# A nanobody against nitrogen regulatory protein P-II, mutation by mutation

The target is the nitrogen regulatory protein P-II from Vallitalea, one of a family of signalling proteins that help control nitrogen metabolism.

Target sequence: MLNCKYILFIVINDVKKSKSVKKKLADLGISRYTVIDTFGLSAIEGCNAKISSKMFNYMNNPDNKKYNKTIFVALPTEEAAISVMDEIEIILDLNSDKTGKGIMFTVPIYKSHGIRI

Starting nanobody: EVQLLESGGGEVQPGGSLRLSCAASGFTVEDSFMSWYRQAPGKQREWVSIIVSDTFKLYAESVKGRFTISRDNAKNTLYLQMSSLRAEDTAVYYCARLKVKSLQDIGDPEYLYWGQGTLVTVKP

Backbone model:
Amino acid sequence: MLNCKYILFIVINDVKKSKSVKKKLADLGISRYTVIDTFGLSAIEGCNAKISSKMFNYMNNPDNKKYNKTIFVALPTEEAAISVMDEIEIILDLNSDKTGKGIMFTVPIYKSHGIRI
Amino acid sequence: EVQLLESGGGEVQPGGSLRLSCAASGFTVEDSFMSWYRQAPGKQREWVSIIVSDTFKLYAESVKGRFTISRDNAKNTLYLQMSSLRAEDTAVYYCARLKVKSLQDIGDPEYLYWGQGTLVTVKP
């Protein structure tokens, strides 16, 4: 009962929207989450990068729109995870006909330690 | 001192409506995340609804579309409008205030101030 039961993953391809997502999370009373820099295969292939020195330069360029940010947030109920996801979707505009903006999904937690992420 | 006083419970027939009230003192409802929980006989207390702001309200799936959380900031009072009531809605309903503004803590009783509860009985 005391554990968060769902993780919401937010993959933000337009990293400039990361600040707006973080502000929305704070407004919803969510202050405990993890942000990581990530890459999708199609983002790497689109820049014609090789995994050697080009990947290193790609990762160290703060203005490079080819990497994305992944946020994961532990939430106590499915309803909270879905409702937060709906609020973030508005910011990311994932329902438009433009592709490559990001993805969101929820994952139920089967068992956890470190209860207050 | 934080105090929460629930009222408005009672007996109702299936399909009926009730409005629960929670008079708050010792804090400002507008500046708080306020919520409703319920506990049916022999069951664990379950979250029902939370109001984060007047434009962001969450409901448990079992009550979505039937219950509405609202507040009157001038009266420092939280409400739960219950409609289309069913036998499974029979429970003691609790008003609760989150000790911190954290949606992530609605499942942890140690982060809540609780009222005394008001009984809602939906006749079979």

The site combines helical target residues, including L28, E79, A80, S83 and E87, with loops at G29 to R32 and around P76. Our binder meets it with its variable loops, CDR1, CDR2 and CDR3, and a little framework. Numbering runs sequentially along each chain and follows no antibody scheme.

Every structure and binding verdict here is computed, and none is measured.

## Round 1: Q104→G and P109→F

In CDR3, Q104 rests against target I30 and R32 and hydrogen-bonds to the backbone of S31, R32 and A74. Binder P109 has no stable contact. If I drop this pair from the panel, do I miss a better binder?

Result: No, drop it; predicted binding declines sharply. The variant cannot be placed reliably on the target. Losing glutamine's hydrogen bonds is a plausible cause, but the proline replacement may also matter.

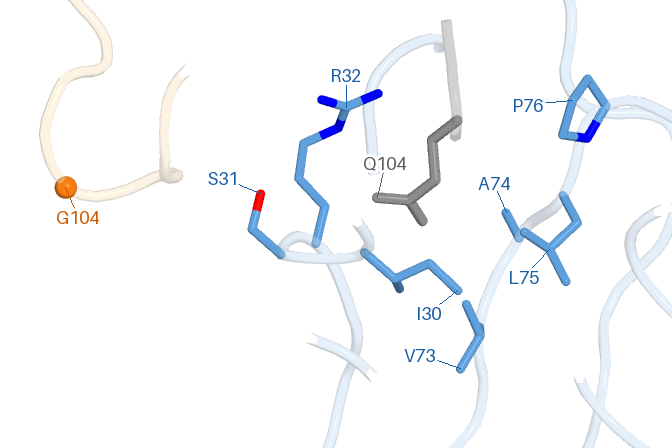
Q104→G overlaid on the earlier pose near target I30 to R32 and A74, with the old side chain gray, the new orange and target residues blue. Dashes in these pictures mark polar contacts in a single prediction; the discussion ignores those that don't recur across predictions.

## Round 2: G107→L

G107, in CDR3, has no side chain and no lasting contact with the target. Suppose leucine were there: would this be a poorer binder?

Result: No, it is predicted to be a better one, and we carry G107→L forward. The leucine lies against target P76, whose nonpolar ring probably gives it a surface on which to shelter from water.

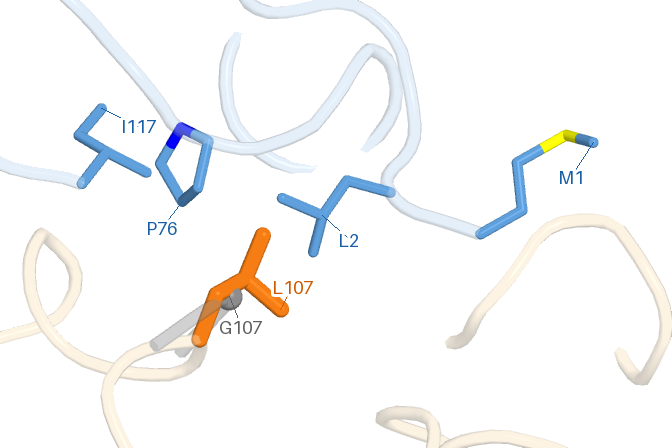
G107→L with target M1, L2, P76 and I117.

## Round 3: F33→S and Y111→V

F33 in CDR1 touches target L28 and G29, while Y111 in CDR3 leans on target R116 and hydrogen-bonds to it. What does replacing both rings do to binding?

Result: It greatly weakens predicted binding, and no convincing complex emerges. The smaller side chains may leave gaps, though we cannot divide the blame between them.

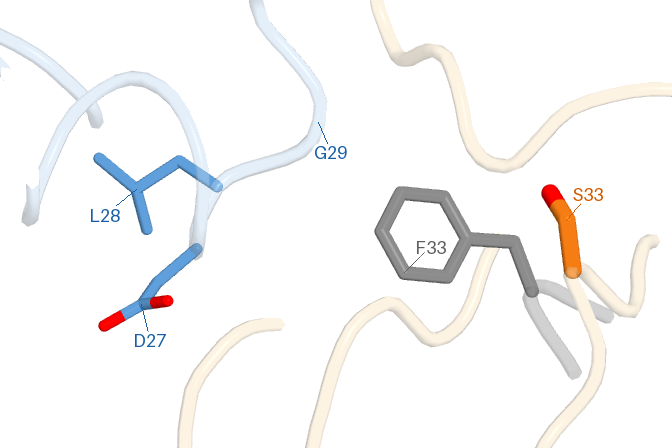
F33→S with target D27, L28 and G29.

## Round 4: K101→A and Y111→W

Within CDR3, K101 only grazes target G29, and Y111 has its packing and hydrogen bond with target R116. Is this a gain-of-affinity pair?

Result: No, predicted affinity falls steeply, and the binder's placement is uncertain. Tryptophan may be too bulky, or the lysine may support the loop in a way its contacts do not reveal.

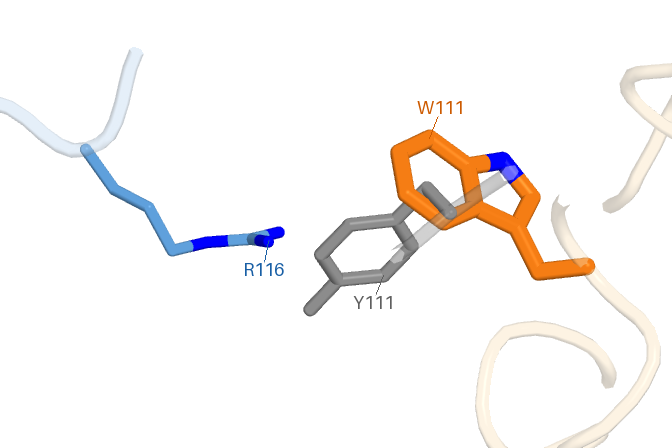
Y111→W overlaid on the earlier pose beside target R116.

## Round 5: T55→D and P109→E

Neither T55 in CDR2 nor P109 in CDR3 touches the target consistently. With both made acidic, would the variant bind better or worse than the best design so far?

Result: Far worse in the prediction, with no dependable binding arrangement. The contacts do not explain this. Proline restricts backbone shape and might help organize CDR3, but the added charge is another candidate.

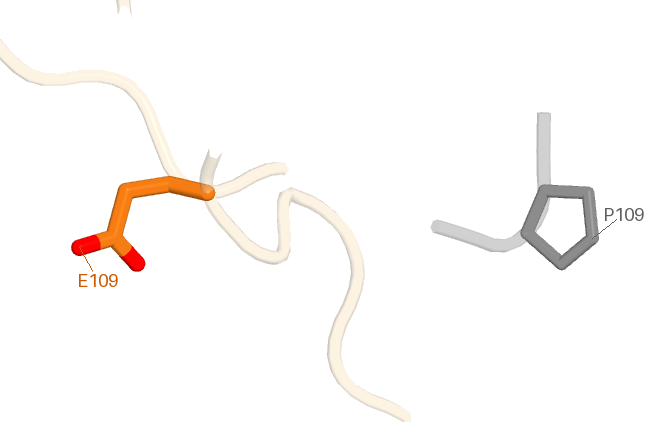
P109→E overlaid on the earlier pose, with no target residue near enough to draw.

## Round 6: L103→V and Y111→K

L103 in CDR3 touches target I30 and shares a backbone-to-backbone hydrogen bond with G29. Binder Y111 still engages target R116. Which tag fits this variant: better, worse or tie?

Result: Better, as modelled, and both mutations join G107→L. V103 keeps the backbone bond and now rests on G29, while K111 hardly reaches R116. Binder D105 loses its salt bridge to R116, but Y59 gains a backbone hydrogen bond to target E79, and L107 reaches target N3. A close hold on R116 therefore seems dispensable, although neither mutation can take sole credit.

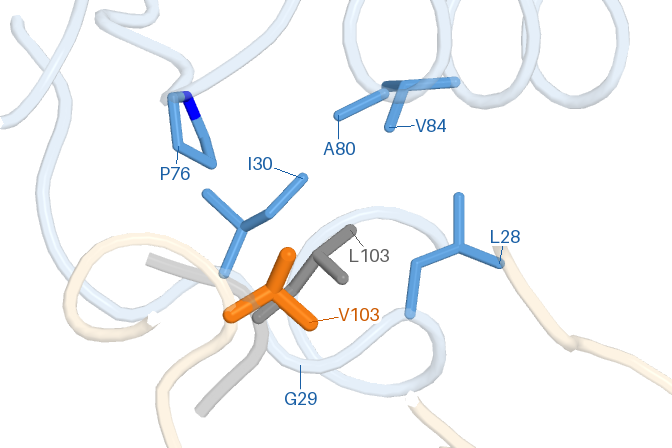
L103→V with target L28, G29, I30, P76, A80 and V84.

## Round 7: L107→D

Binder L107 now lies against target N3 and P76. Would leaving the aspartate variant off the panel mean missing a better binder?

Result: No, leave it off; computed binding is much weaker. D107 forms a salt bridge with target K5, and Q104 adds a backbone hydrogen bond to target R32. Yet the leucine's packing disappears, as does that of binder V52 on target L28 and binder V103 on target G29. A new charge pair apparently cannot repay the lost nonpolar contact.

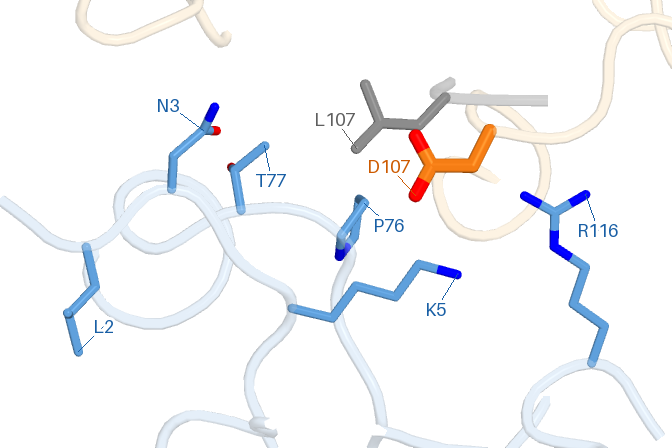
L107→D with target residues including N3, K5 and P76.

## Round 8: D105→Y and L107→V

In CDR3, D105 forms a salt bridge with target R32, and L107 covers target N3 and P76. Suppose both mutations were present: would the binder be poorer?

Result: Yes, far poorer by prediction, with no trustworthy docked structure. Tyrosine cannot offer R32 a negative charge, and valine has less reach than leucine. Either could be responsible.

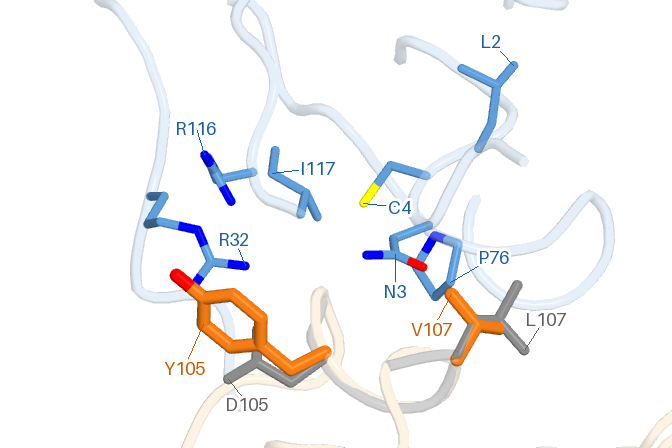
L107→V and D105→Y overlaid on the earlier pose near target N3, R32, P76 and R116.

## Round 9: F56→Y and Y59→R

In CDR2, F56 sits against target L28, S83 and E87, and Y59 makes a backbone hydrogen bond to target E79. What do these mutations do to binding?

Result: They weaken modelled binding. Y56 stays on L28 and S83 and hydrogen-bonds to S83, but leaves E87. R59 keeps the backbone bond and adds a salt bridge to E79, while binder K64 loses its own bridge there and V52 comes off L28. The new polar contacts seem to be exchanges that bring no net benefit.

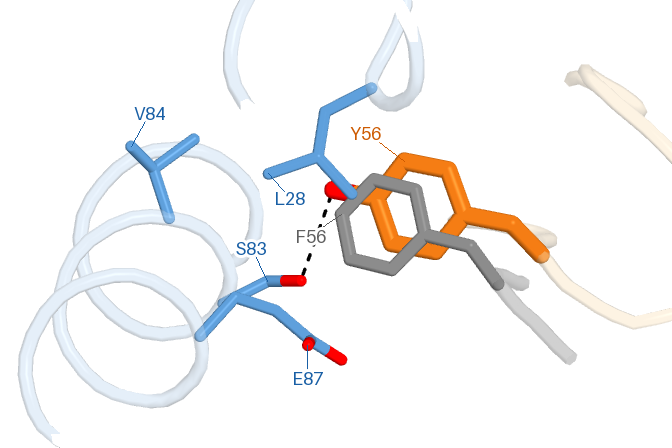
F56→Y with target L28, S83, V84 and E87.

## Round 10: K57→H and Q104→Y

K57 in CDR2 just brushes target E79, whereas binder Q104 bonds to the target backbone at S31, R32 and A74. Does this pair raise affinity?

Result: No, expected affinity is greatly reduced, and the complex is poorly defined. I suspect the tyrosine, which cannot reproduce the bonding geometry of glutamine's amide, though the histidine is not tested separately.

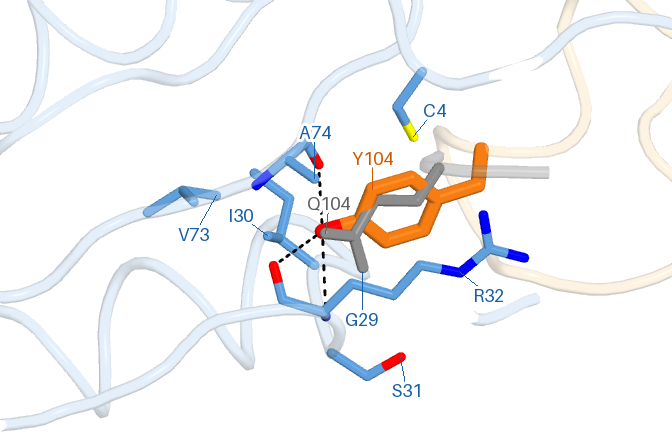
Q104→Y with target residues including I30, S31, R32 and A74.

## Round 11: F56→W and Q104→T

Binder F56 contacts target L28, S83 and E87, and binder Q104 reaches target I30 to R32 and A74. With a larger ring and a shorter polar side chain, is binding better or worse than in the best design so far?

Result: Much worse, as computed, and no clear binding mode appears. Tryptophan may crowd the helices, threonine may fall short of the target backbone, or both.

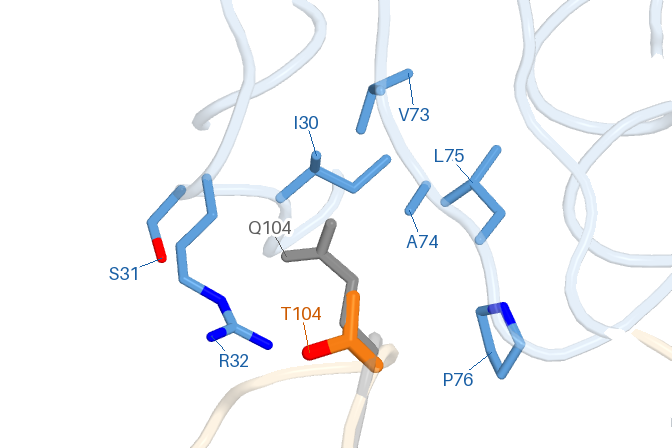
Q104→T with target I30 to R32 and V73 to P76.

## Round 12: L58→I and V103→I

L58 in CDR2 touches target E79 and A80. V103 in CDR3 rests on target G29, their backbones hydrogen-bonded. Would you tag this variant better, worse or tie?

Result: Better in the prediction, and both mutations are carried forward. I58 extends its contacts to target S83, while I103 keeps the backbone bond and settles against target I30 and L75. At target E79, binder E61 gains packing and a backbone hydrogen bond as Y59 and K64 lose their bonds. Binder L107 also reaches target K5. A closer nonpolar fit is the likely reason, with each mutation's share unknown.

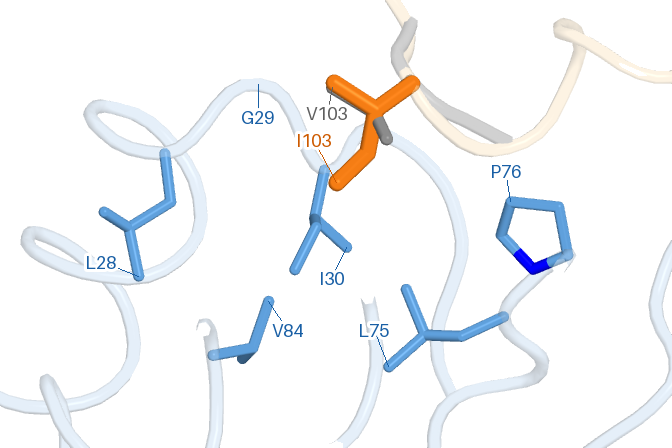
V103→I with target L28, G29, I30, L75, P76 and V84.

## Round 13: Q104→S

Binder Q104 still lies along target I30 and R32, bonded to the backbone of S31, R32 and A74. Serine is also polar, but shorter. If I skip it, am I passing over a better binder?

Result: No, skip it; predicted binding drops a long way. S104 only skims target N3, C4, A74 and P76. Nearby, binder S102 loses its hydrogen bond to target S31, and L107 and D108 lose packing on target K5 and N3, respectively. This mutation stands alone, so it suggests that glutamine's reach and amide help seat the surrounding loop.

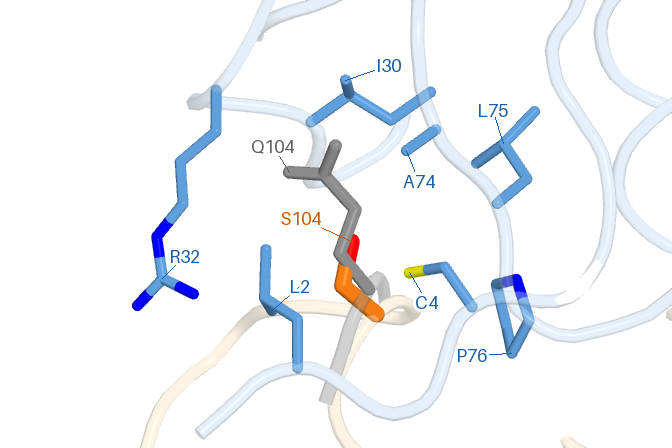
Q104→S with target residues including C4, I30, R32, A74 and P76.

## Round 14: S102→D and D108→N

In CDR3, S102 hydrogen-bonds to target S31, and D108 both touches and hydrogen-bonds to target N3. Suppose we make both changes: does the binder become poorer?

Result: Yes, it is predicted to be poorer. D102 bonds to S31, including its backbone, and forms a salt bridge with target R32. N108 stays against N3 but bonds to the backbone of target M1 instead. These contacts do not explain the decline, although stripping water from a new charge can be costly.

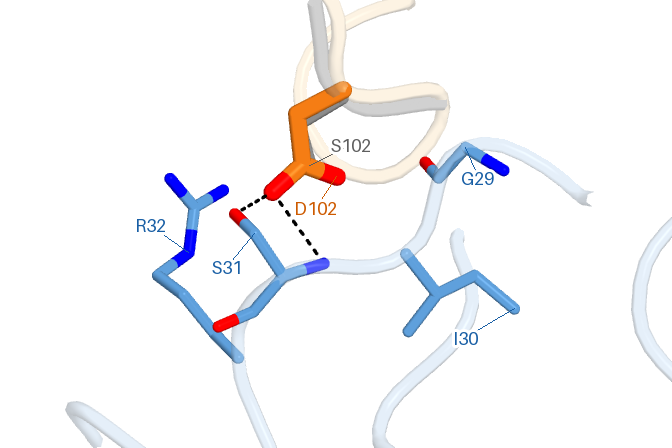
S102→D with target G29 to R32.

## Round 15: I58→N and Q104→W

Binder I58 lies on target E79, A80 and S83, and binder Q104 holds the target backbone around R32 and A74. What happens to binding with asparagine and tryptophan in their places?

Result: Modelled binding weakens severely, leaving no credible placement. Asparagine makes a nonpolar contact polar, and tryptophan trades an amide for a bulky ring. Both plausibly hurt.

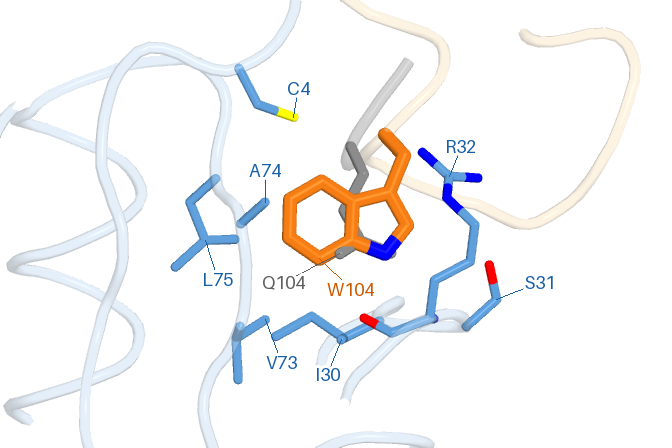
Q104→W with target C4, I30 to R32 and V73 to L75.

## Round 16: F33→L and Y59→F

F33 in CDR1 rests on target G29, and Y59 in CDR2 now has only a glancing contact with target E79. Do these mutations bring a gain in affinity?

Result: No, predicted affinity is about unchanged, so the best design so far stays. L33 scarcely meets G29, F59 remains at the fringe of E79, and binder I103 picks up contact with G29. Neither the ring at 33 nor the hydroxyl at 59 appears essential here.

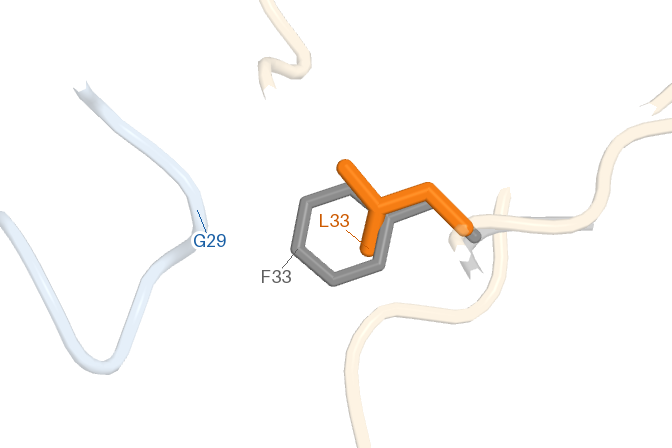
F33→L beside target G29.

## Round 17: F56→L and D108→L

Binder F56 spans target L28, S83 and E87, while binder D108 touches and hydrogen-bonds to target N3. Would leucine at both positions bind better or worse than the best design so far?

Result: Far worse, by prediction. L56 makes only faint contact with L28, and L108 touches N3 without the hydrogen bond. Other contacts shift, with binder E61 losing its packing on target E79 and L107 leaving target K5. Leucine probably cannot cover what the flat ring covers, though the change at 108 may contribute.

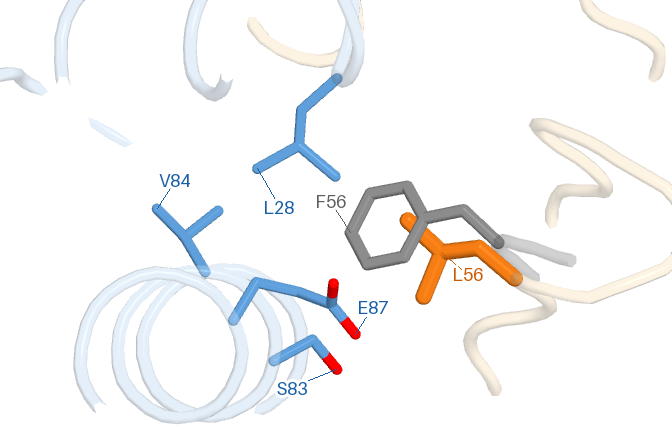
F56→L with target L28, S83, V84 and E87.

## Round 18: I58→T

Binder I58 fits against target E79, A80 and S83. Threonine branches similarly but is smaller and polar. What is your tag: better, worse or tie?

Result: Worse, and by a wide predicted margin. T58 hydrogen-bonds to S83 but gives up the isoleucine's packing. Binder S102 switches its bond from target S31 to the G29 backbone, and F33 gains target L28, while E61 and L107 lose packing on target E79 and N3. This helix face seems to reward nonpolar bulk more than a hydrogen bond.

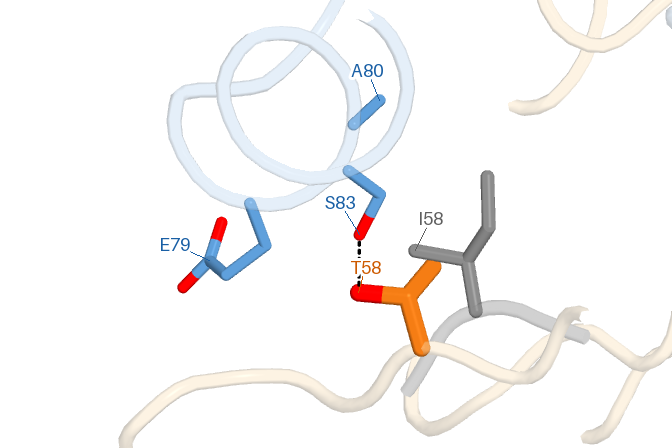
I58→T with target E79, A80 and S83.

## What this target wants from a binder

The best design overall comes from round 12. It carries L58→I, L103→I, G107→L and Y111→K, has a confidently modelled interface, and is predicted to bind far better than the start.

Final sequence: EVQLLESGGGEVQPGGSLRLSCAASGFTVEDSFMSWYRQAPGKQREWVSIIVSDTFKIYAESVKGRFTISRDNAKNTLYLQMSSLRAEDTAVYYCARLKVKSIQDILDPEKLYWGQGTLVTVKP

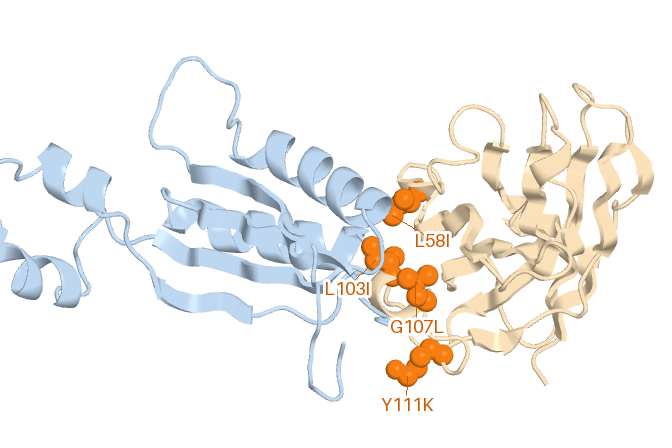
The whole final complex, with the target pale blue, the binder pale orange and side chains that differ from the start as orange spheres.

In CDR3, the predictions favor glutamine at 104, bonded to the target backbone at S31, R32 and A74. Every variant that replaces it fares far worse, though only serine is tested alone. Around it they favor aliphatic side chains: I103 on target I30 and L75, and L107 alongside I106 on target P76. Binder S102, D105 and D108 supply polar contacts to target S31, R32 and N3, respectively, although their individual worth is not isolated.

Against the target's helices, the predictions favor phenylalanine at binder position 56, on the evidence of paired mutations, and a branched nonpolar residue at 58. Framework W47 and E61 add contacts with target T77 and E79, while binder positions 33, 59 and 111 accept some substitutions.

The predictions argue against shortening or enlarging Q104, putting a small polar residue at 58 or an acid at 107, and, less certainly, replacing P109. Above all, they disfavor giving up well-fitted packing for an extra salt bridge or hydrogen bond.